# Engineering a nanobody against a VRR-NUC domain-containing protein

The nanobody covered an exposed strand of its target, a VRR-NUC domain-containing protein, with a helix on one side and a patch of aromatic and aliphatic side chains on the other. All structures and effects on binding described here were computed rather than measured.

Target sequence: MSKKKKLWSKQSIYTTVDGLEVSMDSSWETAFAKRLDELGVKWVRDESMHFLYHTIRGRKRKYIPDFYLPDYGVYIEVKGYWTDAARHKMKDVQEKNPIKIVILESLDEINNFEVPLI

Starting nanobody: QVQLVESGGGLVQPGGSLRLSCAASGFTFSKYSMAWFRQAPGKEREGVSWLSSFFRRTTYVDSVKDRFTISRHNANNTVYLQMNMLKPEDTAIYYCAATLWDPLRISPRFFYYWGQGTQVTVSS

The two are predicted to dock like this:
């Protein structure tokens, strides 16, 4: 059975190498957690990591990145599809929040992800 | 408050060279990925070269590879594009762009700060 299809719109639980259970919202997020564990890279996935932005109509909303890599000070967004609302959101996030975000747009990019040497 | 100012464009004969500069201000320069895009009349804006701040990687579109060199000088907040062996098809407005994002593929949709552009014309 393909785990990717089962996980697209449903939460799943990923067990880290340290035995922690972390909720995932898609198979791509699970794939990236596995890649990070293969690389031995620390990561955090927590809804308290949020950043405010304004919609086109000026409403306040929260952006929650998919992952944070504390050793690198970088956030990760796994995103394969871009709407106009998503483009506006990400532009406004960048203007209001000086955070570095790496974008992964495919399973190939996820599976071949690498970090720079510190 | 964010400003990107390009300079160094002009008219040059085929086979010639130009060096473009992009002076940046209003943000922490070292955190940003920097890129050069270009747009010829009647064409879409296309990526030319890109410096990823996270991946510490330099990327070039195939048509300029081995002729153009992007570099950054963090001490003066400047990005350069050295353009050698220029061809008529390099004629375009060249734009400097900056982003806090690090996609693996260069696209205008990821760059939110843009300069006004500098004209490069390659003609005999």
């Amino acid at each position: 059975m393909s785990k990717k299809k089962k996980l697209w719109s449903k939460q799943s639980i990923y067990t880290t190498v340290d035995g922690l259970e972390v909720s995932m919202d898609s198979s791509w997020e699970t794939a990236f957690a596995k890649r990070l564990d293969e690389l031995g890279v620390k990561w955090v996935r927590d809804e308290s990591m949020h950043f405010l932005y304004h919609t086109i109509r000026g409403r306040k909303r929260k952006y929650i990145p998919d992952f944070y890599l504390p050793d690198y000070g970088v956030y990760i967004e796994v995103k394969g599809y871009w709407t106009d609302a998503a483009r506006h959101k990400m532009k406004d996030v960048q203007e209001k929040n000086p955070i570095k975000i790496v974008i992964l747009e495919s399973l190939d990019e996820i599976n071949n992800f690498e970090v720079p040497l510190i | 408050q964010v400003q990107l100012v390009e300079s160094g464009g002009g008219l040059v004969q085929p086979g010639g060279s130009l060096r473009l500069s992009c002076a940046a201000s209003g943000f922490t320069f070292s955190k940003y990925s920097m890129a050069w895009f270009r747009q010829a009349p009647g064409k879409e804006r296309e990526g030319v070269s890109w410096l990823s701040s996270f991946f510490r990687r330099t990327t070039y579109v195939d048509s300029v590879k081995d002729r153009f060199t992007i570099s950054r000088h963090n001490a003066n907040n400047t990005v350069y594009l050295q353009m050698n062996m220029l061809k008529p098809e390099d004629t375009a407005i060249y734009y400097c762009a900056a982003t806090l994002w690090d996609p693996l593929r260069i696209s205008p949709r990821f760059f939110y700060y843009w300069g006004q552009g500098t004209q490069v014309t390659v003609s005999s």

Residues are numbered sequentially along each chain, not by an antibody convention. In the starting model, the binder's third complementarity-determining region (CDR3) paired its backbone with target Ile101 and Ile103. Phe54 and Phe55 of CDR2 covered the hydrophobic patch, and all three binder loops met at target Lys100. Each variant was made from, and compared with, the best design so far, called the incumbent.

## Variant 1: Phe54→Ala and Trp101→Tyr

With Phe54→Ala in CDR2 and Trp101→Tyr in CDR3, the nanobody was predicted to bind far more weakly. Binder Phe54 had rested against target Tyr72, Val74, Val102, Phe113 and Pro116, and Trp101 against target Met90, Gln94, Ile101 and Ile103. The variant could not be placed reliably on the target. Both substitutions removed nonpolar surface, but their effects could not be separated, and neither was kept.

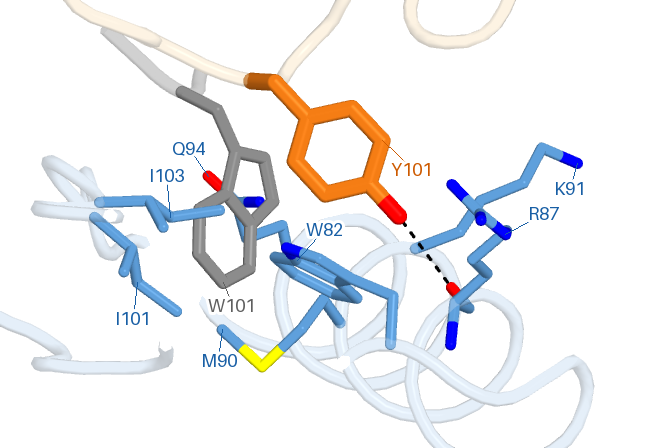
Trp101→Tyr near target Met90, Gln94, Ile101 and Ile103, with the old side chain in gray, the new one in orange and target residues in blue. These views use one predicted model apiece and draw its polar contacts as dashes; the text follows the consensus of the predictions, so the two can differ.

## Variant 2: Pro103→Arg

Pro103→Arg in CDR3 left predicted binding about the same. The proline had only grazed target Ile103 and Glu105, whereas arginine formed a salt bridge with Glu105. However, binder Arg109 lost its own bridge to that glutamate and lay near the like charge of target Arg87, while binder Leu100 lost contact with target Ile99. The gain and losses may have cancelled, and the starting design remained the incumbent.

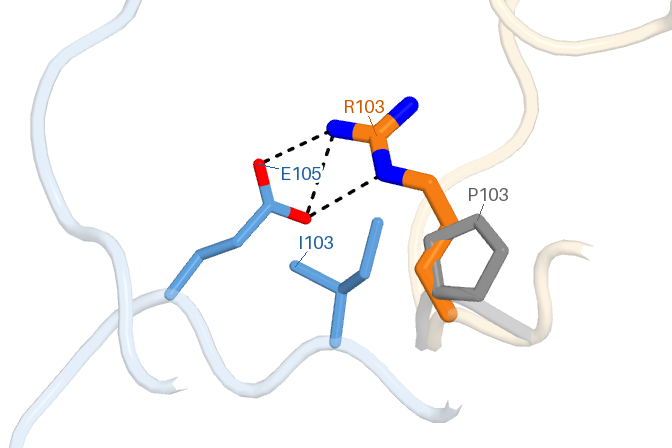
Pro103→Arg beside target Ile103 and Glu105.

## Variant 3: Tyr113→Arg

The calculation strongly disfavored Tyr113→Arg in CDR3, and the variant was set aside. The tyrosine had made only marginal contact with target Glu95, yet no dependable model of the complex emerged with arginine. The contacts did not explain so large an effect.

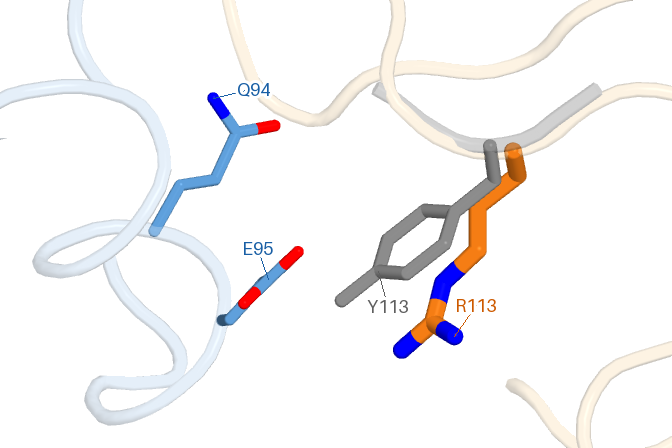
Tyr113→Arg near target Gln94 and Glu95.

## Variant 4: Trp101→Ile

Trp101→Ile in CDR3 was predicted to boost binding, and this variant became the incumbent. Isoleucine preserved the packing against target Met90, Gln94 and Ile103, although it no longer reached the target's Ile101. Elsewhere, target Lys100 gained a hydrogen bond from binder Ser33 and packing from binder Asp102. A compact hydrophobic side chain may have let the loops settle more closely around that lysine.

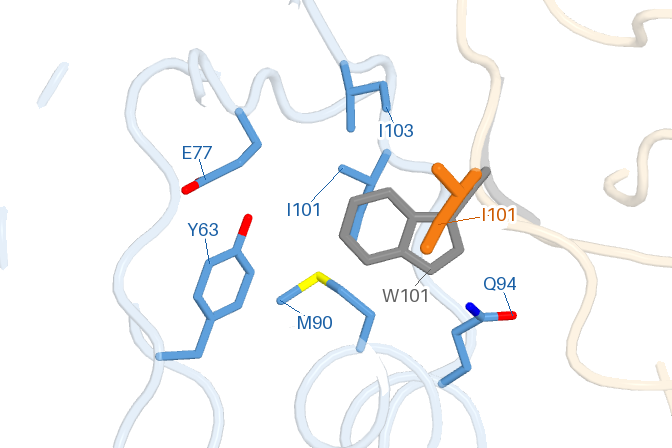
Trp101→Ile among target Met90, Gln94, Ile101 and Ile103.

## Variant 5: Tyr113→Phe

Tyr113→Phe performed about as well as the incumbent in silico and was not adopted. Without its hydroxyl, the ring packed against target Gln94, where tyrosine had merely brushed Gln94 and Glu95. This peripheral contact apparently added little.

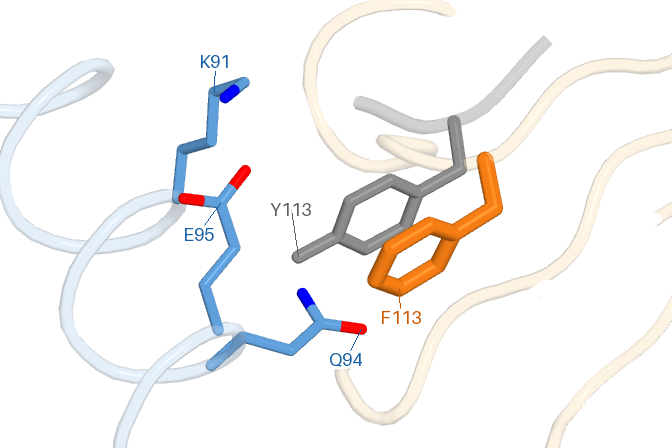
Tyr113→Phe alongside target Lys91, Gln94 and Glu95.

## Variant 6: Arg109→Gly and Tyr113→Arg

The variant combining Arg109→Gly and Tyr113→Arg in CDR3 was predicted to bind more tightly, and both substitutions were carried forward. Binder Arg109 had formed a salt bridge with target Glu105 but had also pressed against target Arg87. Glycine gave up the bridge and scarcely met Arg87, while binder Arg113 only skimmed target Glu95.

Relief of repulsion between Arg109 and the target arginine was a plausible explanation, but neither substitution was tested alone on this incumbent. Tyr113→Arg had been strongly disfavored in the starting design, so its effect appeared to depend on the rest of the loop.

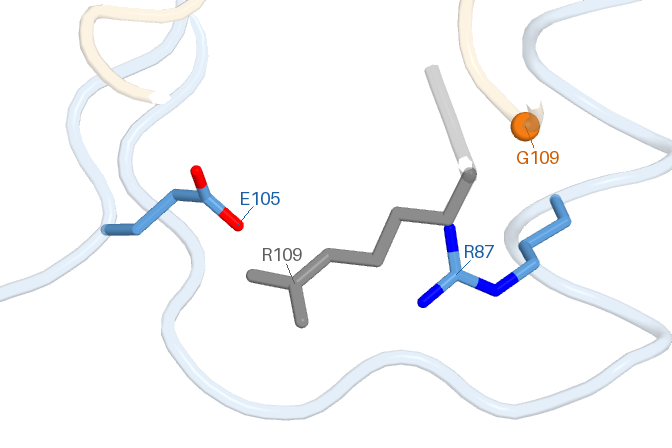
Arg109→Gly near target Arg87 and Glu105.

## Variant 7: Leu100→Thr

Leu100→Thr in CDR3 underperformed in silico and was dropped. Leucine had lain across target Gln94, Pro98, Ile99 and Lys100. Threonine retained the Lys100 contact and the backbone hydrogen bond to target Ile101, and it formed hydrogen bonds with Gln94, but it lost Pro98 and Ile99. The new polar bonds seemingly could not replace the reach of the longer nonpolar side chain.

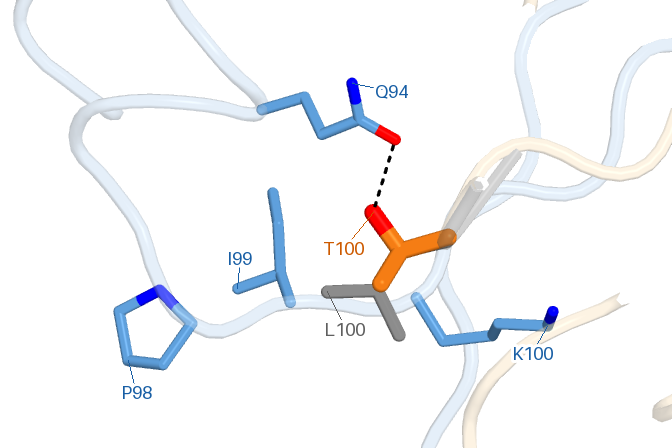
Leu100→Thr with target Gln94, Pro98, Ile99 and Lys100.

## Variant 8: Ser33→Asp

The calculation was indifferent to Ser33→Asp in CDR1, so serine stayed. A hydrogen bond to target Lys100 became a salt bridge, and binder Ile101 gained contact with target Ile101. The lysine already paired with binder Asp102, so a second carboxylate may have earned only enough to offset the cost of shedding its water.

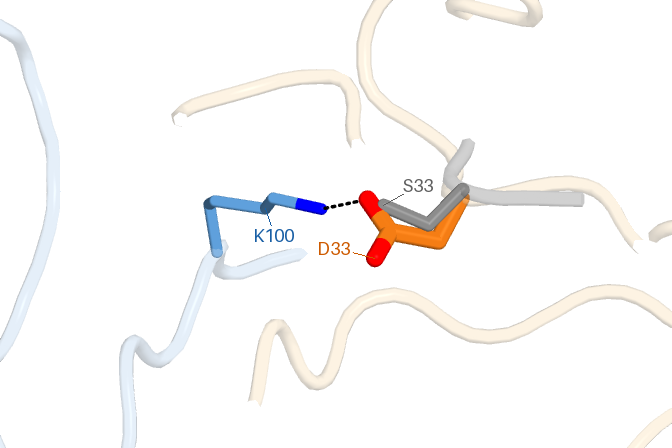
Ser33→Asp beside target Lys100.

## Variant 9: Leu100→Asp and Gly109→Ser

Together, Leu100→Asp and Gly109→Ser in CDR3 were predicted to diminish binding greatly, and both were discarded. Aspartate engaged only target Gln94, losing leucine's packing against Pro98, Ile99 and Lys100 and its backbone pairing with target Ile101. Serine gained packing and a hydrogen bond with target Arg87. A charge at the leucine's site seemed the likelier cause, although the pair did not isolate it.

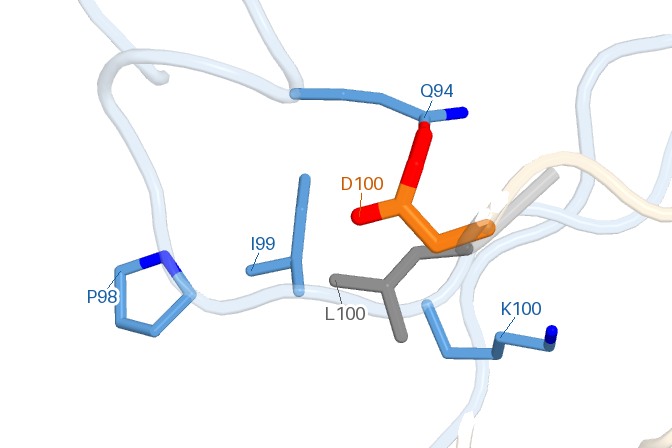
Leu100→Asp near target Gln94, Pro98, Ile99 and Lys100.

## Variant 10: Ser107→Thr

Ser107→Thr in CDR3 made no appreciable difference to computed binding, and the incumbent stood. Serine had made glancing contact with target Arg87, and threonine had no consistent partner. The position appeared to contribute little directly to the interface.

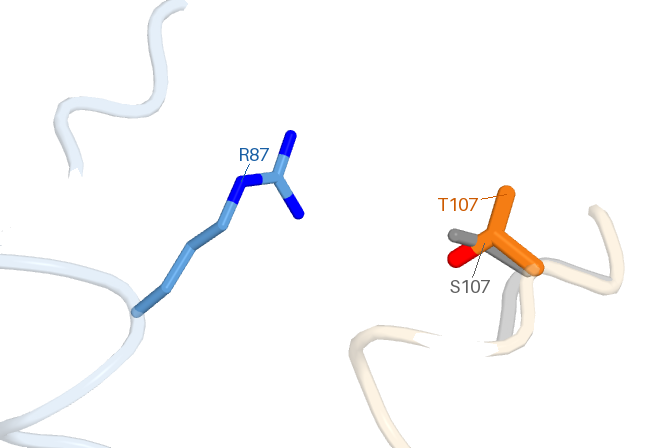
Ser107→Thr near target Arg87.

## Variant 11: Phe54→Gly

Predicted binding fell sharply with Phe54→Gly in CDR2, and phenylalanine was retained. Glycine had no side chain to cover the patch formed by target Tyr72, Val74, Val102, Phe113 and Pro116, and the variant's placement was uncertain. The ring probably served as a hydrophobic anchor, although glycine may also have loosened the loop. This reading agreed with variant 1, which likewise lacked the ring.

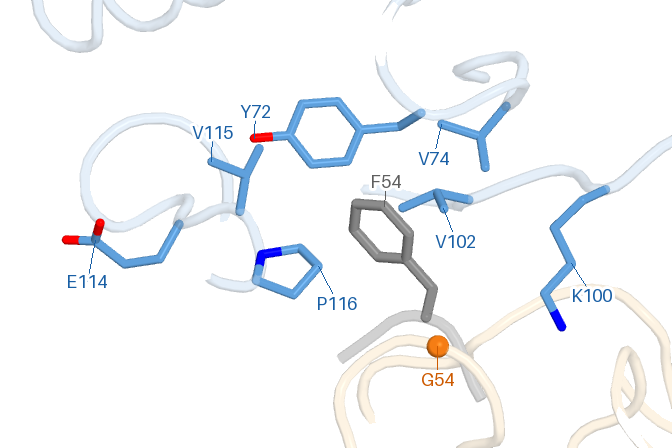
Phe54→Gly, with the variant superimposed on the earlier design's pose, near target Tyr72, Val74, Val102 and Pro116.

## Variant 12: Phe110→Met

Phe110→Met in CDR3 was disfavored by the calculation and was not kept. Phenylalanine had spanned target Trp82, Ile103 and Glu105, whereas methionine held only Trp82. Binder Leu100 also lost its packing against target Gln94. A broad, rigid ring may have supported the loop better than a flexible chain did.

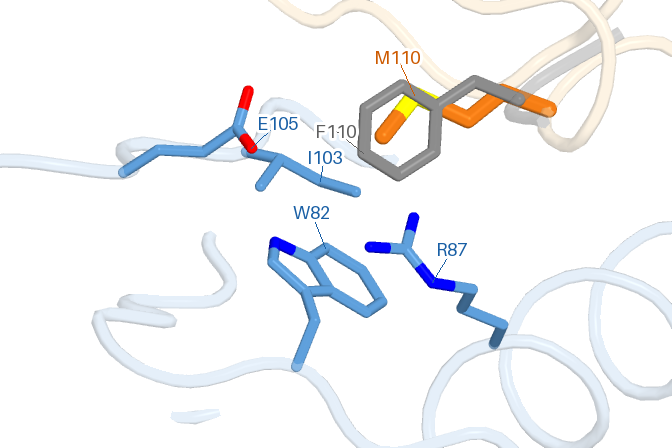
Phe110→Met among target Trp82, Arg87, Ile103 and Glu105.

## Variant 13: Leu100→Ile

The Leu100→Ile variant was predicted to bind far more weakly, leaving the incumbent in place. Isoleucine still touched target Gln94 and Lys100 but lost Pro98, Ile99 and the backbone pairing with target Ile101. Neither a backbone hydrogen bond to target Lys100 nor a new salt bridge between binder Arg113 and target Glu95 compensated.

Because leucine and isoleucine are isomers, the result pointed to shape. All three replacements tried at this position failed to reach target Pro98 and Ile99.

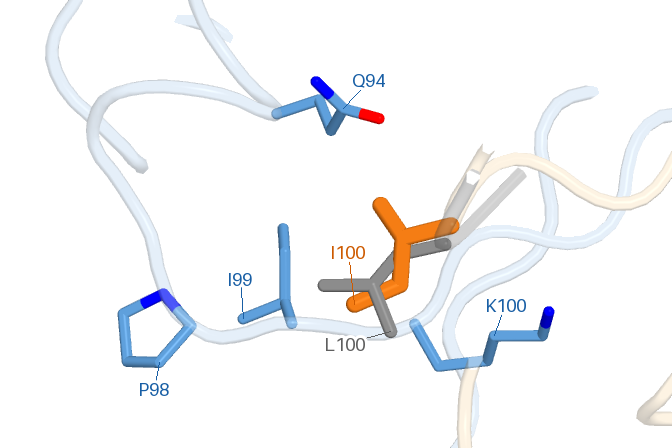
Leu100→Ile beside target Gln94, Pro98, Ile99 and Lys100.

## Variant 14: Asp102→Glu

Asp102→Glu in CDR3 roughly matched the incumbent in silico and did not replace it. Glutamate preserved the salt bridge with target Lys100, the packing against Val102 and the backbone bonds to target Ile101 and Ile103. It added packing against Lys100, and the Ile101 residues of the two chains met, while binder Phe54 lost target Phe113. The site seemed to accept either length of acidic side chain.

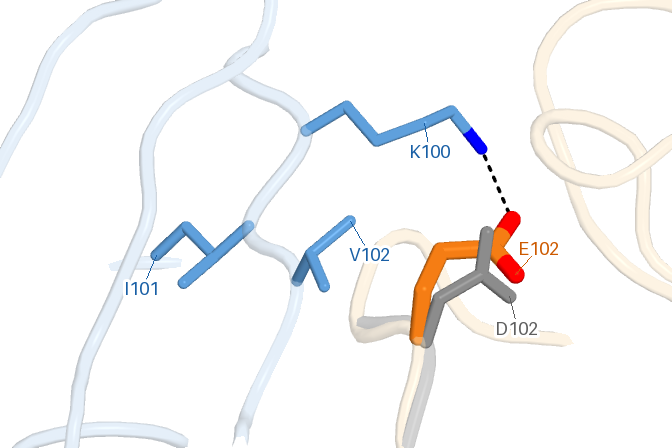
Asp102→Glu alongside target Lys100, Ile101 and Val102.

## Variant 15: Asp102→Trp

Asp102→Trp underperformed by a wide margin in silico and was rejected. Tryptophan kept the backbone pairing and lay against target Val74, Lys100 and Val102, but the salt bridge disappeared. Binder Lys31 and Ser53 also lost their hydrogen bonds to target Lys100, and binder Leu100 lost target Pro98. The bulky, uncharged ring probably disrupted the polar network around the target lysine.

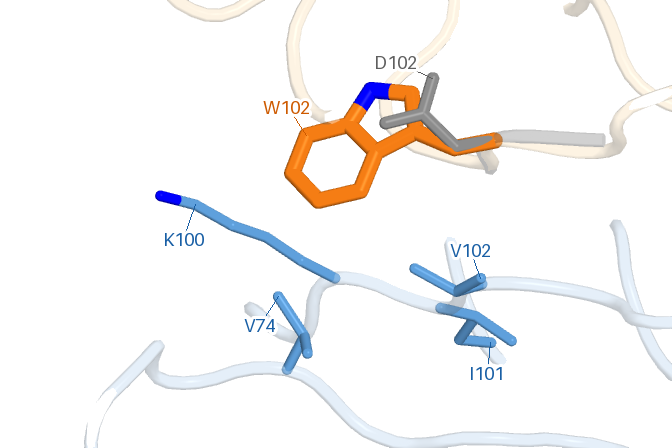
Asp102→Trp with target Val74, Lys100, Ile101 and Val102.

## Variant 16: Pro103→Arg

On this incumbent, Pro103→Arg was predicted to boost binding and was adopted. Where proline had made little contact, arginine packed against target Ile103 and formed a salt bridge with Glu105. Binder Phe54 also gained target Val115.

In variant 2, the same bridge had come at the expense of one from binder Arg109. With glycine at 109, it was plausibly a net gain, although the two backgrounds also differed at positions 101 and 113.

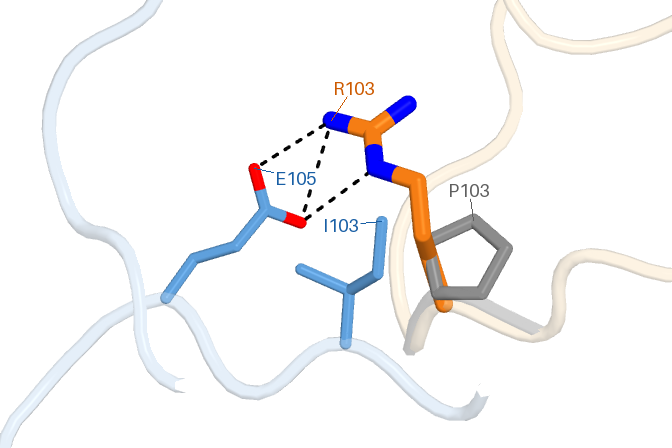
Pro103→Arg near target Ile103 and Glu105.

## The resulting design

Variant 16 was the best design overall and was predicted to bind far more tightly than the starting nanobody, with a confidently modelled interface. It carried Trp101→Ile, Pro103→Arg, Arg109→Gly and Tyr113→Arg, all in CDR3.

Final nanobody: QVQLVESGGGLVQPGGSLRLSCAASGFTFSKYSMAWFRQAPGKEREGVSWLSSFFRRTTYVDSVKDRFTISRHNANNTVYLQMNMLKPEDTAIYYCAATLIDRLRISPGFFYRWGQGTQVTVSS

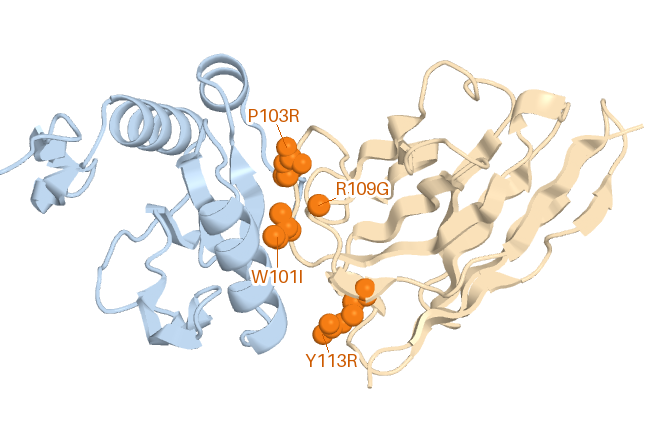
The whole final complex, with the target in pale blue, the binder in pale orange and the side chains that differ from the start as orange spheres.

## What this target wants from a binder

The predictions favored a CDR3 backbone paired with target Ile101 and Ile103. Along that stretch of the binder, they favored leucine at 100 to reach target Pro98 and Ile99, and a compact hydrophobic isoleucine at 101. Either acidic residue at 102 served to meet target Lys100, and arginine at 103 suited target Glu105 in a loop lacking Arg109. On the flanks, binder Phe54 was preferred over the hydrophobic patch and Phe110 beside target Trp82. Glycine at 109 and arginine at 113 were favored as a pair, with their separate contributions unresolved.

The calculations argued against removing the ring at binder position 54 or 110, putting a polar or β-branched residue at 100, or replacing the acid at 102 with a bulky aromatic. They also gave little reward for a new salt bridge to a target charge that already had a partner.